Reshaping a minibinder against a DUF1877 protein

A tryptophan on a loop, joined by two more on the adjoining helix, marks the binding site on this target, a DUF1877 domain-containing protein from Actinomycetes. A 67-residue minibinder meets the site with five strands and their connecting loops. All structures and binding effects described here are computed, and none is an experimental measurement.

Target sequence: MHVAGQTEIAALFQASPVILRCMALTQQLARVSLRYLEVCREAARISPVGDPQWDPPADDTLDLDWAIWELLWFYRRMQPDARQIPVLQRAISGDSDSTVSFLNHSAVYDGFDAPPTLLTPAAVSQVAGELATMNIGPLLETLPAYREAGGFSRFIGDPRTYLVDHFTLLRRFYSAASKREMAVVTWVD

Starting binder: MRYSLELTEKGKLVIRREEDDTYYHISRMEDGIIRALDLRDGEFYIFYLDDDGNVYDEEEYYRRFLR

Predicted complex (target, then binder):
Amino acid sequence: MHVAGQTEIAALFQASPVILRCMALTQQLARVSLRYLEVCREAARISPVGDPQWDPPADDTLDLDWAIWELLWFYRRMQPDARQIPVLQRAISGDSDSTVSFLNHSAVYDGFDAPPTLLTPAAVSQVAGELATMNIGPLLETLPAYREAGGFSRFIGDPRTYLVDHFTLLRRFYSAASKREMAVVTWVD
Amino acid sequence: MRYSLELTEKGKLVIRREEDDTYYHISRMEDGIIRALDLRDGEFYIFYLDDDGNVYDEEEYYRRFLR
């Protein structure tokens, strides 16, 4: 058992917020070829413990923190019918029947409530096209009203910059994945 | 409701609601205040951590400490 005690964890909260931020699970994306996925599938099949040896190149991964989930909740509260919602959700959660079972392994993620999901290269192309023309500006104009209603409660930092920066990273990530005809795997780690 | 703050085998922090194993993913934490996400409903919640390591949701914190 590697679970730390409550008192030890409380002591960590008294330390540095930067150190504690490194201990958070966040939304991860990787763009990978279908060939790479087959290598991982075969590694898992051969391994006595099912280890897929999942280690996508760092240049092809993106840590989105929880920024797109923040953006989604902001949309759901302020513009619940926005066409942007299903596109953003798909971009970070994949398709509902696209789990990659060989990646559902403790060597990949901590195994809570967010097993890895997949978007095929065709799905990635669709999402990339939608993101390329997406404008979050009208939503951002409602940020003062959203905050007055309790949005971003106890949020540390500037939520506008946080959302814009991560949305920009997401759009660029999918654009490159689409041009390279890659799949995208999403997981929490 | 009872909550625990857990450290995983990889050294990551998560909040678990003990009654039903709902997990809350920490997005921000400072000064004993935790903002966390429930992936099932996509909603962000506020939790409070005391000096003894106890975790309270917003409702319980209000009832214990703000009245």
């Amino acid at each position: 058992m590697h679970v730390a005690g409550q008192t030890e964890i409380a002591a960590l909260f008294q330390a540095s917020p930067v150190i504690l931020r490194c201990m958070a699970l966040t939304q991860q994306l990787a763009r990978v070829s279908l060939r790479y996925l087959e290598v991982c599938r075969e590694a898992a099949r051969i391994s006595p413990v099912g280890d897929p040896q999942w280690d996508p190149p760092a240049d092809d991964t993106l840590d989105l923190d929880w920024a797109i989930w923040e953006l989604l909740w902001f949309y759901r509260r302020m513009q619940p019918d926005a066409r942007q919602i299903p596109v953003l959700q798909r971009a970070i959660s994949g398709d509902s029947d696209s789990t990659v079972s060989f990646l559902n392994h403790s060597a990949v993620y901590d195994g809570f409530d967010a097993p890895p999901t997949l978007l095929t290269p065709a799905a990635v192309s669709q999402v990339a096209g939608e993101l390329a023309t997406m404008n979050i500006g009208p939503l951002l104009e409602t940020l003062p009203a959203y905050r007055e209603a309790g949005g971003f409660s106890r949020f540390i930092g500037d939520p506008r910059t946080y959302l814009v920066d991560h949305f920009t990273l997401l759009r660029r990530f999918y654009s490159a994945a689409s041009k390279r005809e890659m799949a995208v795997v999403t997981w929490v780690d | 409701m009872r909550y625990s703050l857990e450290l995983t085998e990889k050294g990551k922090l998560v909040i678990r609601r003990e009654e039903d194993d709902t997990y809350y993913h920490i997005s921000r934490m400072e000064d004993g205040i935790i903002r966390a996400l429930d992936l099932r409903d996509g909603e962000f919640y506020i939790f409070y951590l005391d000096d003894d390591g106890n975790v309270y949701d917003e409702e319980e914190y209000y009832r214990r400490f703000l009245r």

The first candidate combines L7R, E9P and L39K. The binder's Leu7, on strand 1, rests against target Ala4. In its loops, Glu9 has no lasting partner, and Leu39 touches target Trp66, Trp69 and Asp113. This candidate is expected to be a stronger binder and becomes the running best. Arg7 forms a salt bridge to target Glu8 and pairs with the backbone of target His2, Pro9 meets target Asp110, and Lys39 keeps the leucine's neighbors while adding a salt bridge to Asp113. Charge pairing may help, but no single substitution can take the credit.

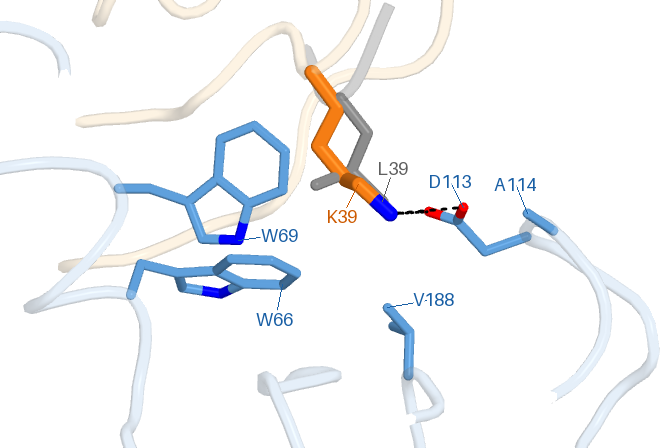
L39K, with the old side chain in gray, the new one in orange, and target residues including Trp66, Trp69 and Asp113 in blue. Throughout, dashed lines are the polar contacts of just the one model drawn; the text goes by what most predictions agree on, which may be fewer bonds.

The next candidate pairs E6A with F44L. Glu6, on strand 1, lies against target Met1 and Val3, while Phe44, on strand 5, covers target Trp66, Trp69 and Glu70. The pair is computed to be strongly unfavorable and is dropped. Ala6 retains only Met1, and Leu44 leaves the tryptophans, just grazing target Ser153. Lost aromatic packing is a plausible cause, though the alanine may contribute.

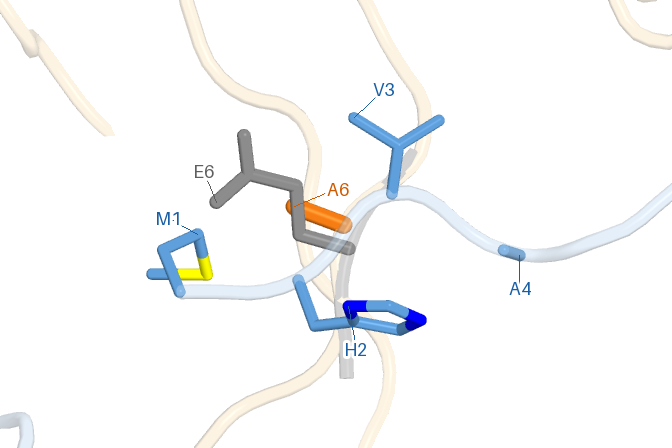
E6A beside target Met1, His2, Val3 and Ala4.

K10E, K12W and R35W come together. Loop residue Lys10 hydrogen-bonds to target Ser106 and Asp110, and Lys12, on strand 2, lies along target Met23 to Leu25. Arg35, on strand 4, forms a salt bridge with target Glu70 and a hydrogen bond to the backbone of target Ser153. By the model, this candidate is far less likely to bind. It cannot be placed reliably on the target, so there are no new contacts to interpret.

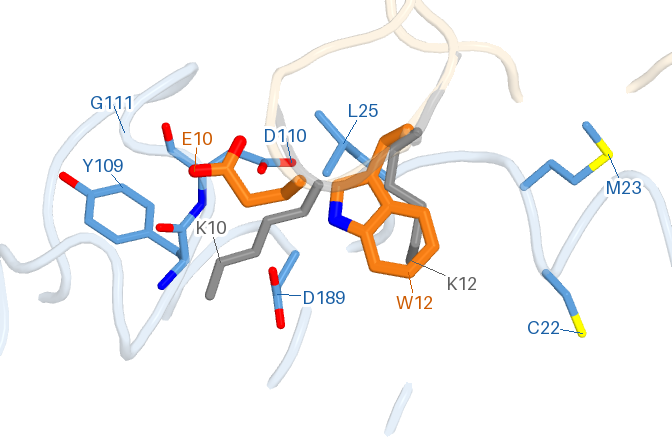
K12W and K10E, laid onto the earlier design's pose, near target Met23, Leu25, Asp110 and Asp189.

Another candidate carries I46V and D51E. Ile46, on strand 5, touches target Arg154, and loop residue Asp51 only brushes target Gln6 and Phe13. The combination is computed to be favorable, and both substitutions join the running best. Val46 contacts target Ser153 as well as Arg154, while Glu51 leans on Phe13 and hydrogen-bonds to Gln6 through its backbone. A closer fit at either spot could explain the gain.

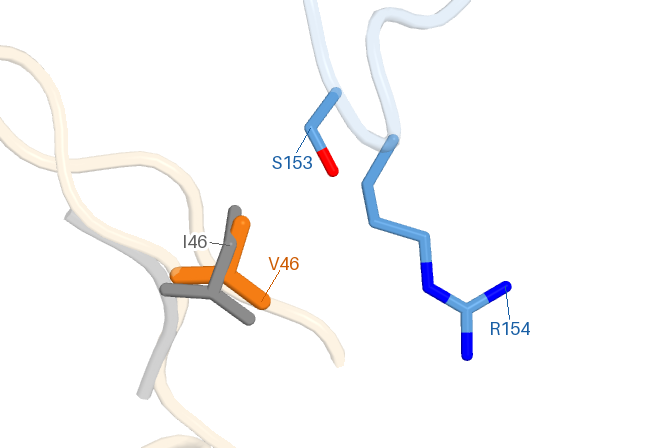
I46V beside target Ser153 and Arg154.

K10Y and G42M follow. Lys10 bonds to the backbone of target Ser106 and sits against target Asp110, while Gly42, on strand 5, scarcely reaches target Trp69 and Trp73. The candidate is expected to be a much weaker binder, and no dependable bound structure emerges. Removing a positive charge near an aspartate, or crowding the space at the glycine, might be responsible.

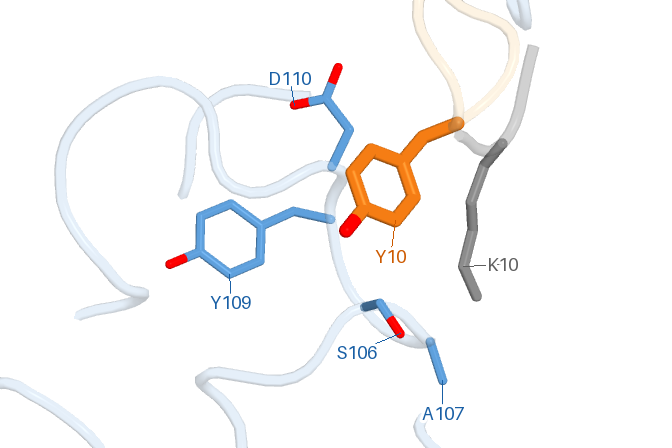
K10Y with target Ser106, Ala107, Tyr109 and Asp110.

The next set is E6I, R35W and F44V. Glu6 lies along target Met1 to Val3, Arg35 pairs with target Glu70, and Phe44 rests on target Trp66, Trp69 and Glu70. Together the substitutions are computed to be highly unfavorable. Ile6 touches target Met1 and Phe112, Val44 shifts to target Arg154, and Trp35 only skims that arginine. Losing both the salt bridge and the aromatic packing probably matters, although the effects cannot be separated.

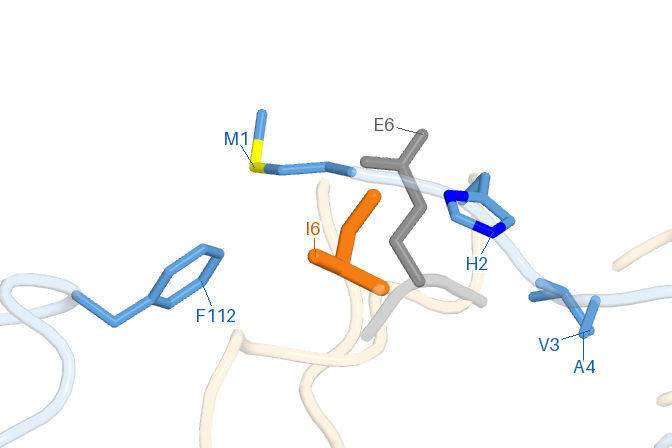
E6I with target Met1 to Ala4 and Phe112.

R28Q is tested alone. Arg28, on strand 3, makes a salt bridge with target Asp65 and touches target Tyr162. By the model, the candidate is more likely to bind, and it becomes the running best. Gln28 settles against target Phe155 and Ile156 and hydrogen-bonds to the latter's backbone. A shorter, neutral amide seems to suit this target loop, so giving up a salt bridge need not be a loss.

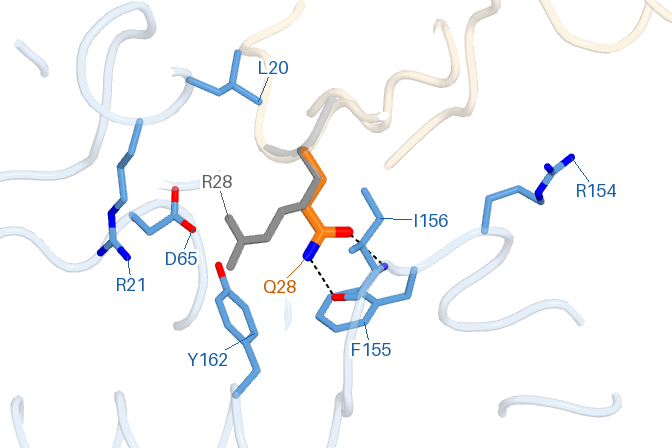
R28Q among target residues including Asp65, Phe155, Ile156 and Tyr162.

R35L is also a single substitution. Besides bonding to target Glu70 and Ser153, Arg35 lies against target Phe152, Arg154 and Phe155. The leucine version is expected to be a far weaker binder. Of those partners, Leu35 keeps only Arg154. This isolates position 35 and suggests that it depends on arginine's reach and charged, hydrogen-bonding tip.

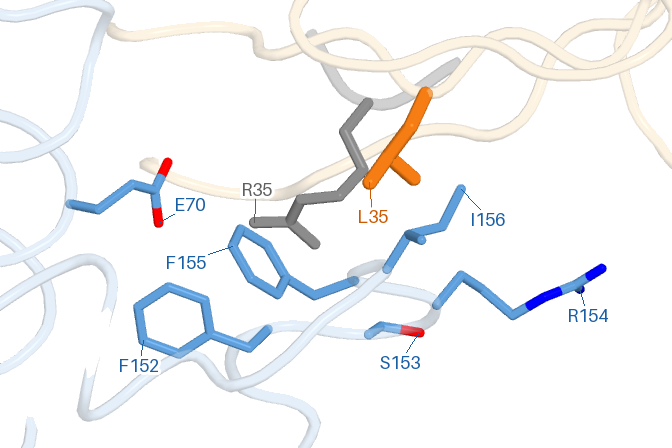
R35L with target Glu70 and Phe152 to Ile156.

L13I, D41R and D50L make up the next candidate. Leu13, on strand 2, touches target Leu12 and Met23 and pairs with the Met23 backbone. Loop residue Asp41 grazes target Trp73, and Asp50, on strand 5, grazes target Ile9 and Phe13. The set is computed to be roughly neutral and is not kept. Ile13 holds Met23 but loses Leu12, Arg41 just reaches target Arg76, and Leu50 has no steady partner. Preserved backbone pairing and the marginal roles of the other two positions may explain this.

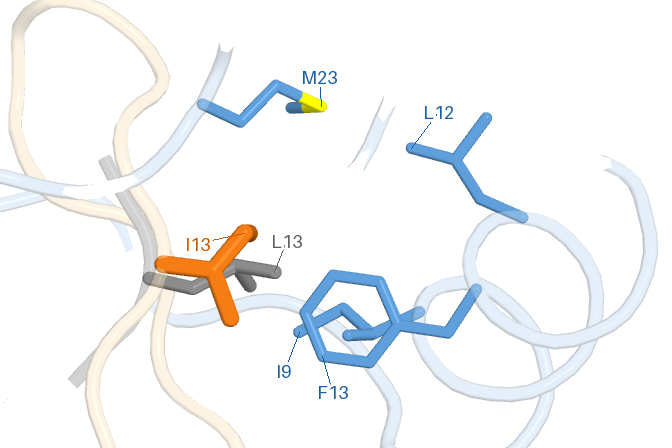
L13I beside target Ile9, Leu12, Phe13 and Met23.

R35V puts a short, branched side chain where arginine links target Glu70 with the target loop from Phe152 to Phe155. The model makes this candidate much less likely to bind. Val35 has only glancing contact with target Arg154 and Ile156. Valine generally suits a strand, but like leucine it cannot supply arginine's polar bonds, which is the likely problem.

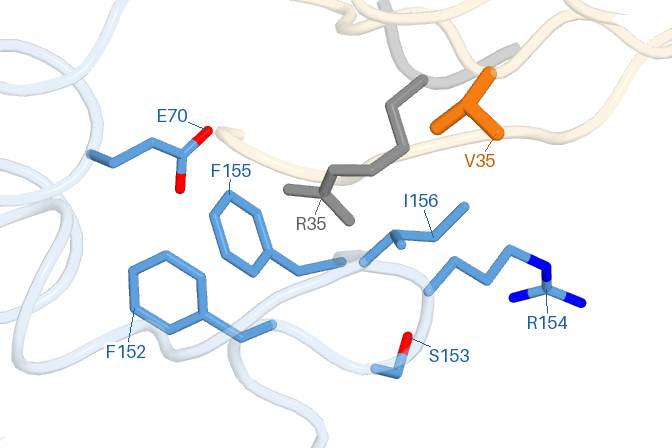
R35V with target Glu70 and the loop from Phe152 to Ile156.

E30D shortens a strand 3 glutamate that rests on target Ile156. The candidate is expected to bind about as well, and the running best stands. Asp30 keeps the same contact, so the extra carbon appears to add little.

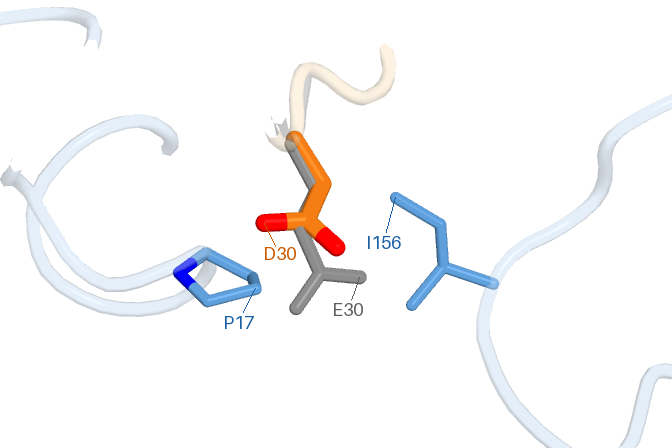
E30D near target Pro17 and Ile156.

E51V removes the charge from the loop residue lying against target Phe13. The substitution is computed to make little difference, and Glu51 stays. Valine also touches Phe13, which suggests that this contact does not require a charge.

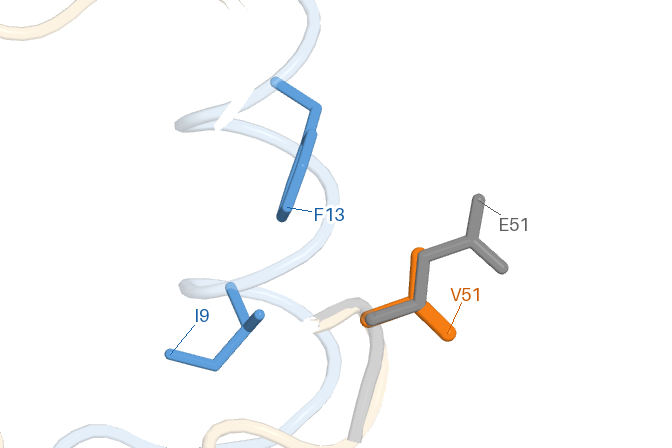
E51V beside target Ile9 and Phe13.

L13P arrives with L37I. Leu13 touches target Leu12 and shares a backbone hydrogen bond with target Met23, while Leu37, on strand 4, sits on target Trp66 and Trp69. By the model, binding is about as likely as before, and neither substitution is adopted. Both new side chains keep their neighbors, although proline, which lacks an amide hydrogen, loses the backbone bond. The retained hydrophobic packing may be enough.

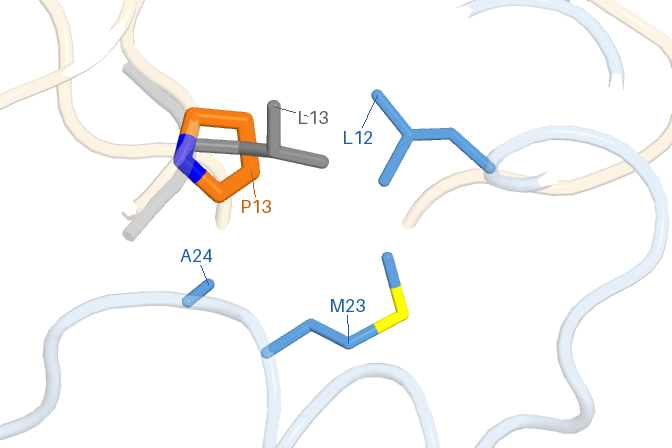
L13P with target Leu12, Met23 and Ala24.

K12L, V14L and R35M are tried together. On strand 2, Lys12 bonds to the backbone of target Cys22 and lies along target Met23 to Leu25, and Val14 touches target Met1. Arg35 holds target Glu70 and Ser153. This candidate is expected to be a much weaker binder, and its placement is too uncertain to assign contacts. Given the single substitutions at position 35, losing the arginine could suffice, which leaves the strand 2 changes unjudged.

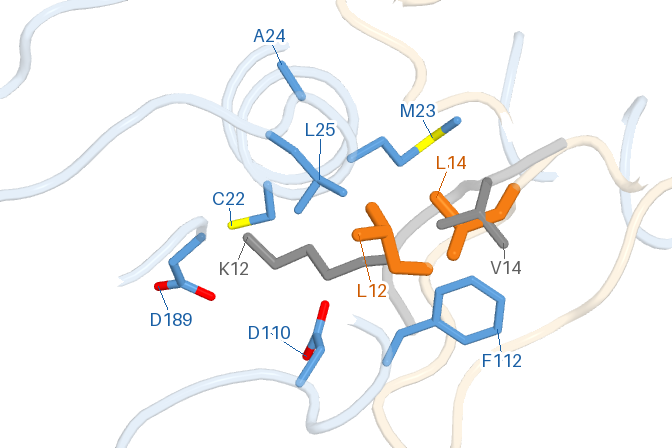
K12L and V14L with target residues including Cys22, Met23, Leu25 and Phe112.

M29I alters a strand 3 methionine that nestles against target Leu12 and Leu20. It is computed to be about neutral and is not carried forward. Ile29 meets both leucines, so either hydrophobic shape seems to fit.

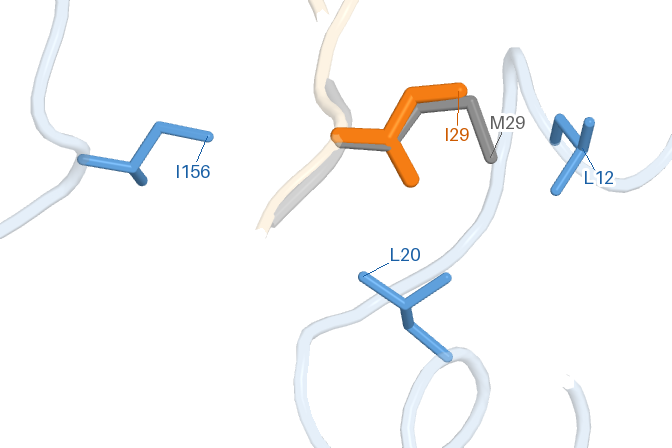
M29I near target Leu12, Leu20 and Ile156.

R7L restores the starting residue where Arg7 forms a salt bridge with target Glu8 and pairs with the backbone of target His2. The candidate is about equally likely to bind, by the model, and Arg7 remains. Leu7 gives up both bonds and touches target Val3. Arginine therefore looks dispensable in this background, hinting that the first candidate's gain owes more to its other substitutions.

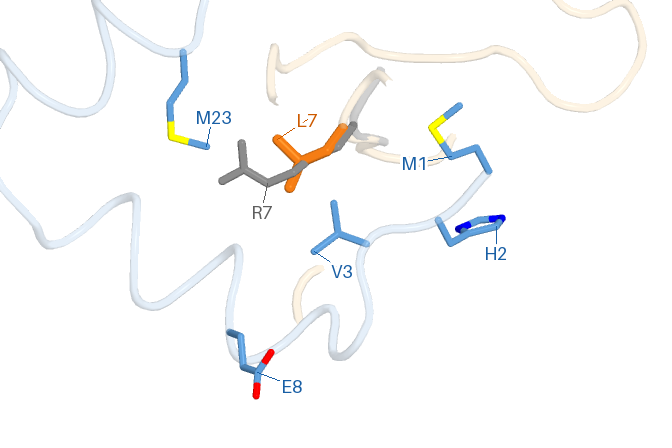
R7L with target residues including His2, Val3 and Glu8.

The best design overall is the one reached with R28Q, which also carries L7R, E9P, L39K, I46V and D51E. It is expected to be a far stronger binder than the start, and its interface is predicted with confidence.

Final binder: MRYSLERTPKGKLVIRREEDDTYYHISQMEDGIIRALDKRDGEFYVFYLDEDGNVYDEEEYYRRFLR

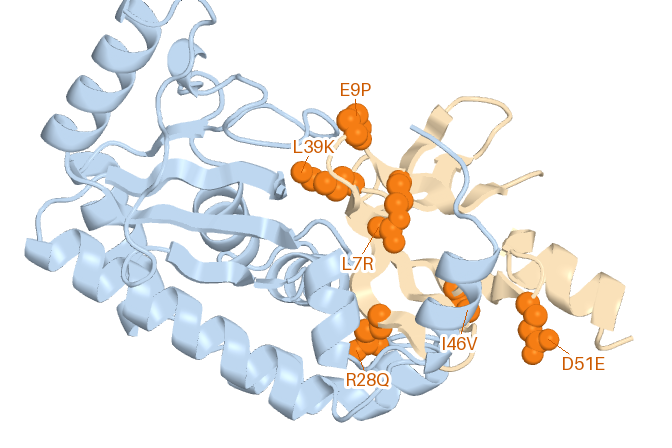
The final complex, with the target in pale blue, the binder in pale orange, and side chains that differ from the start as orange spheres.

Against this target, the predictions most clearly favor arginine at binder position 35, where it reaches both target Glu70 and the Ser153 backbone. They also prefer glutamine to arginine at position 28, beside target Phe155 and Ile156. Target Trp66 and Trp69 appear to want hydrophobic cover from leucine or isoleucine at 37, phenylalanine at 44, and the stem of a lysine at 39 whose charge meets target Asp113. The evidence for those positions comes only from combined substitutions, as does the support for Val46 and for the backbone-binding lysines at 10 and 12.

Binder positions 7, 13, 29, 30 and 51 tolerate the alternatives tried on the final design, with no predicted gain. The predictions argue most firmly against a hydrophobic replacement for Arg35, and more tentatively against shrinking Phe44 or giving up Lys10 or Lys12.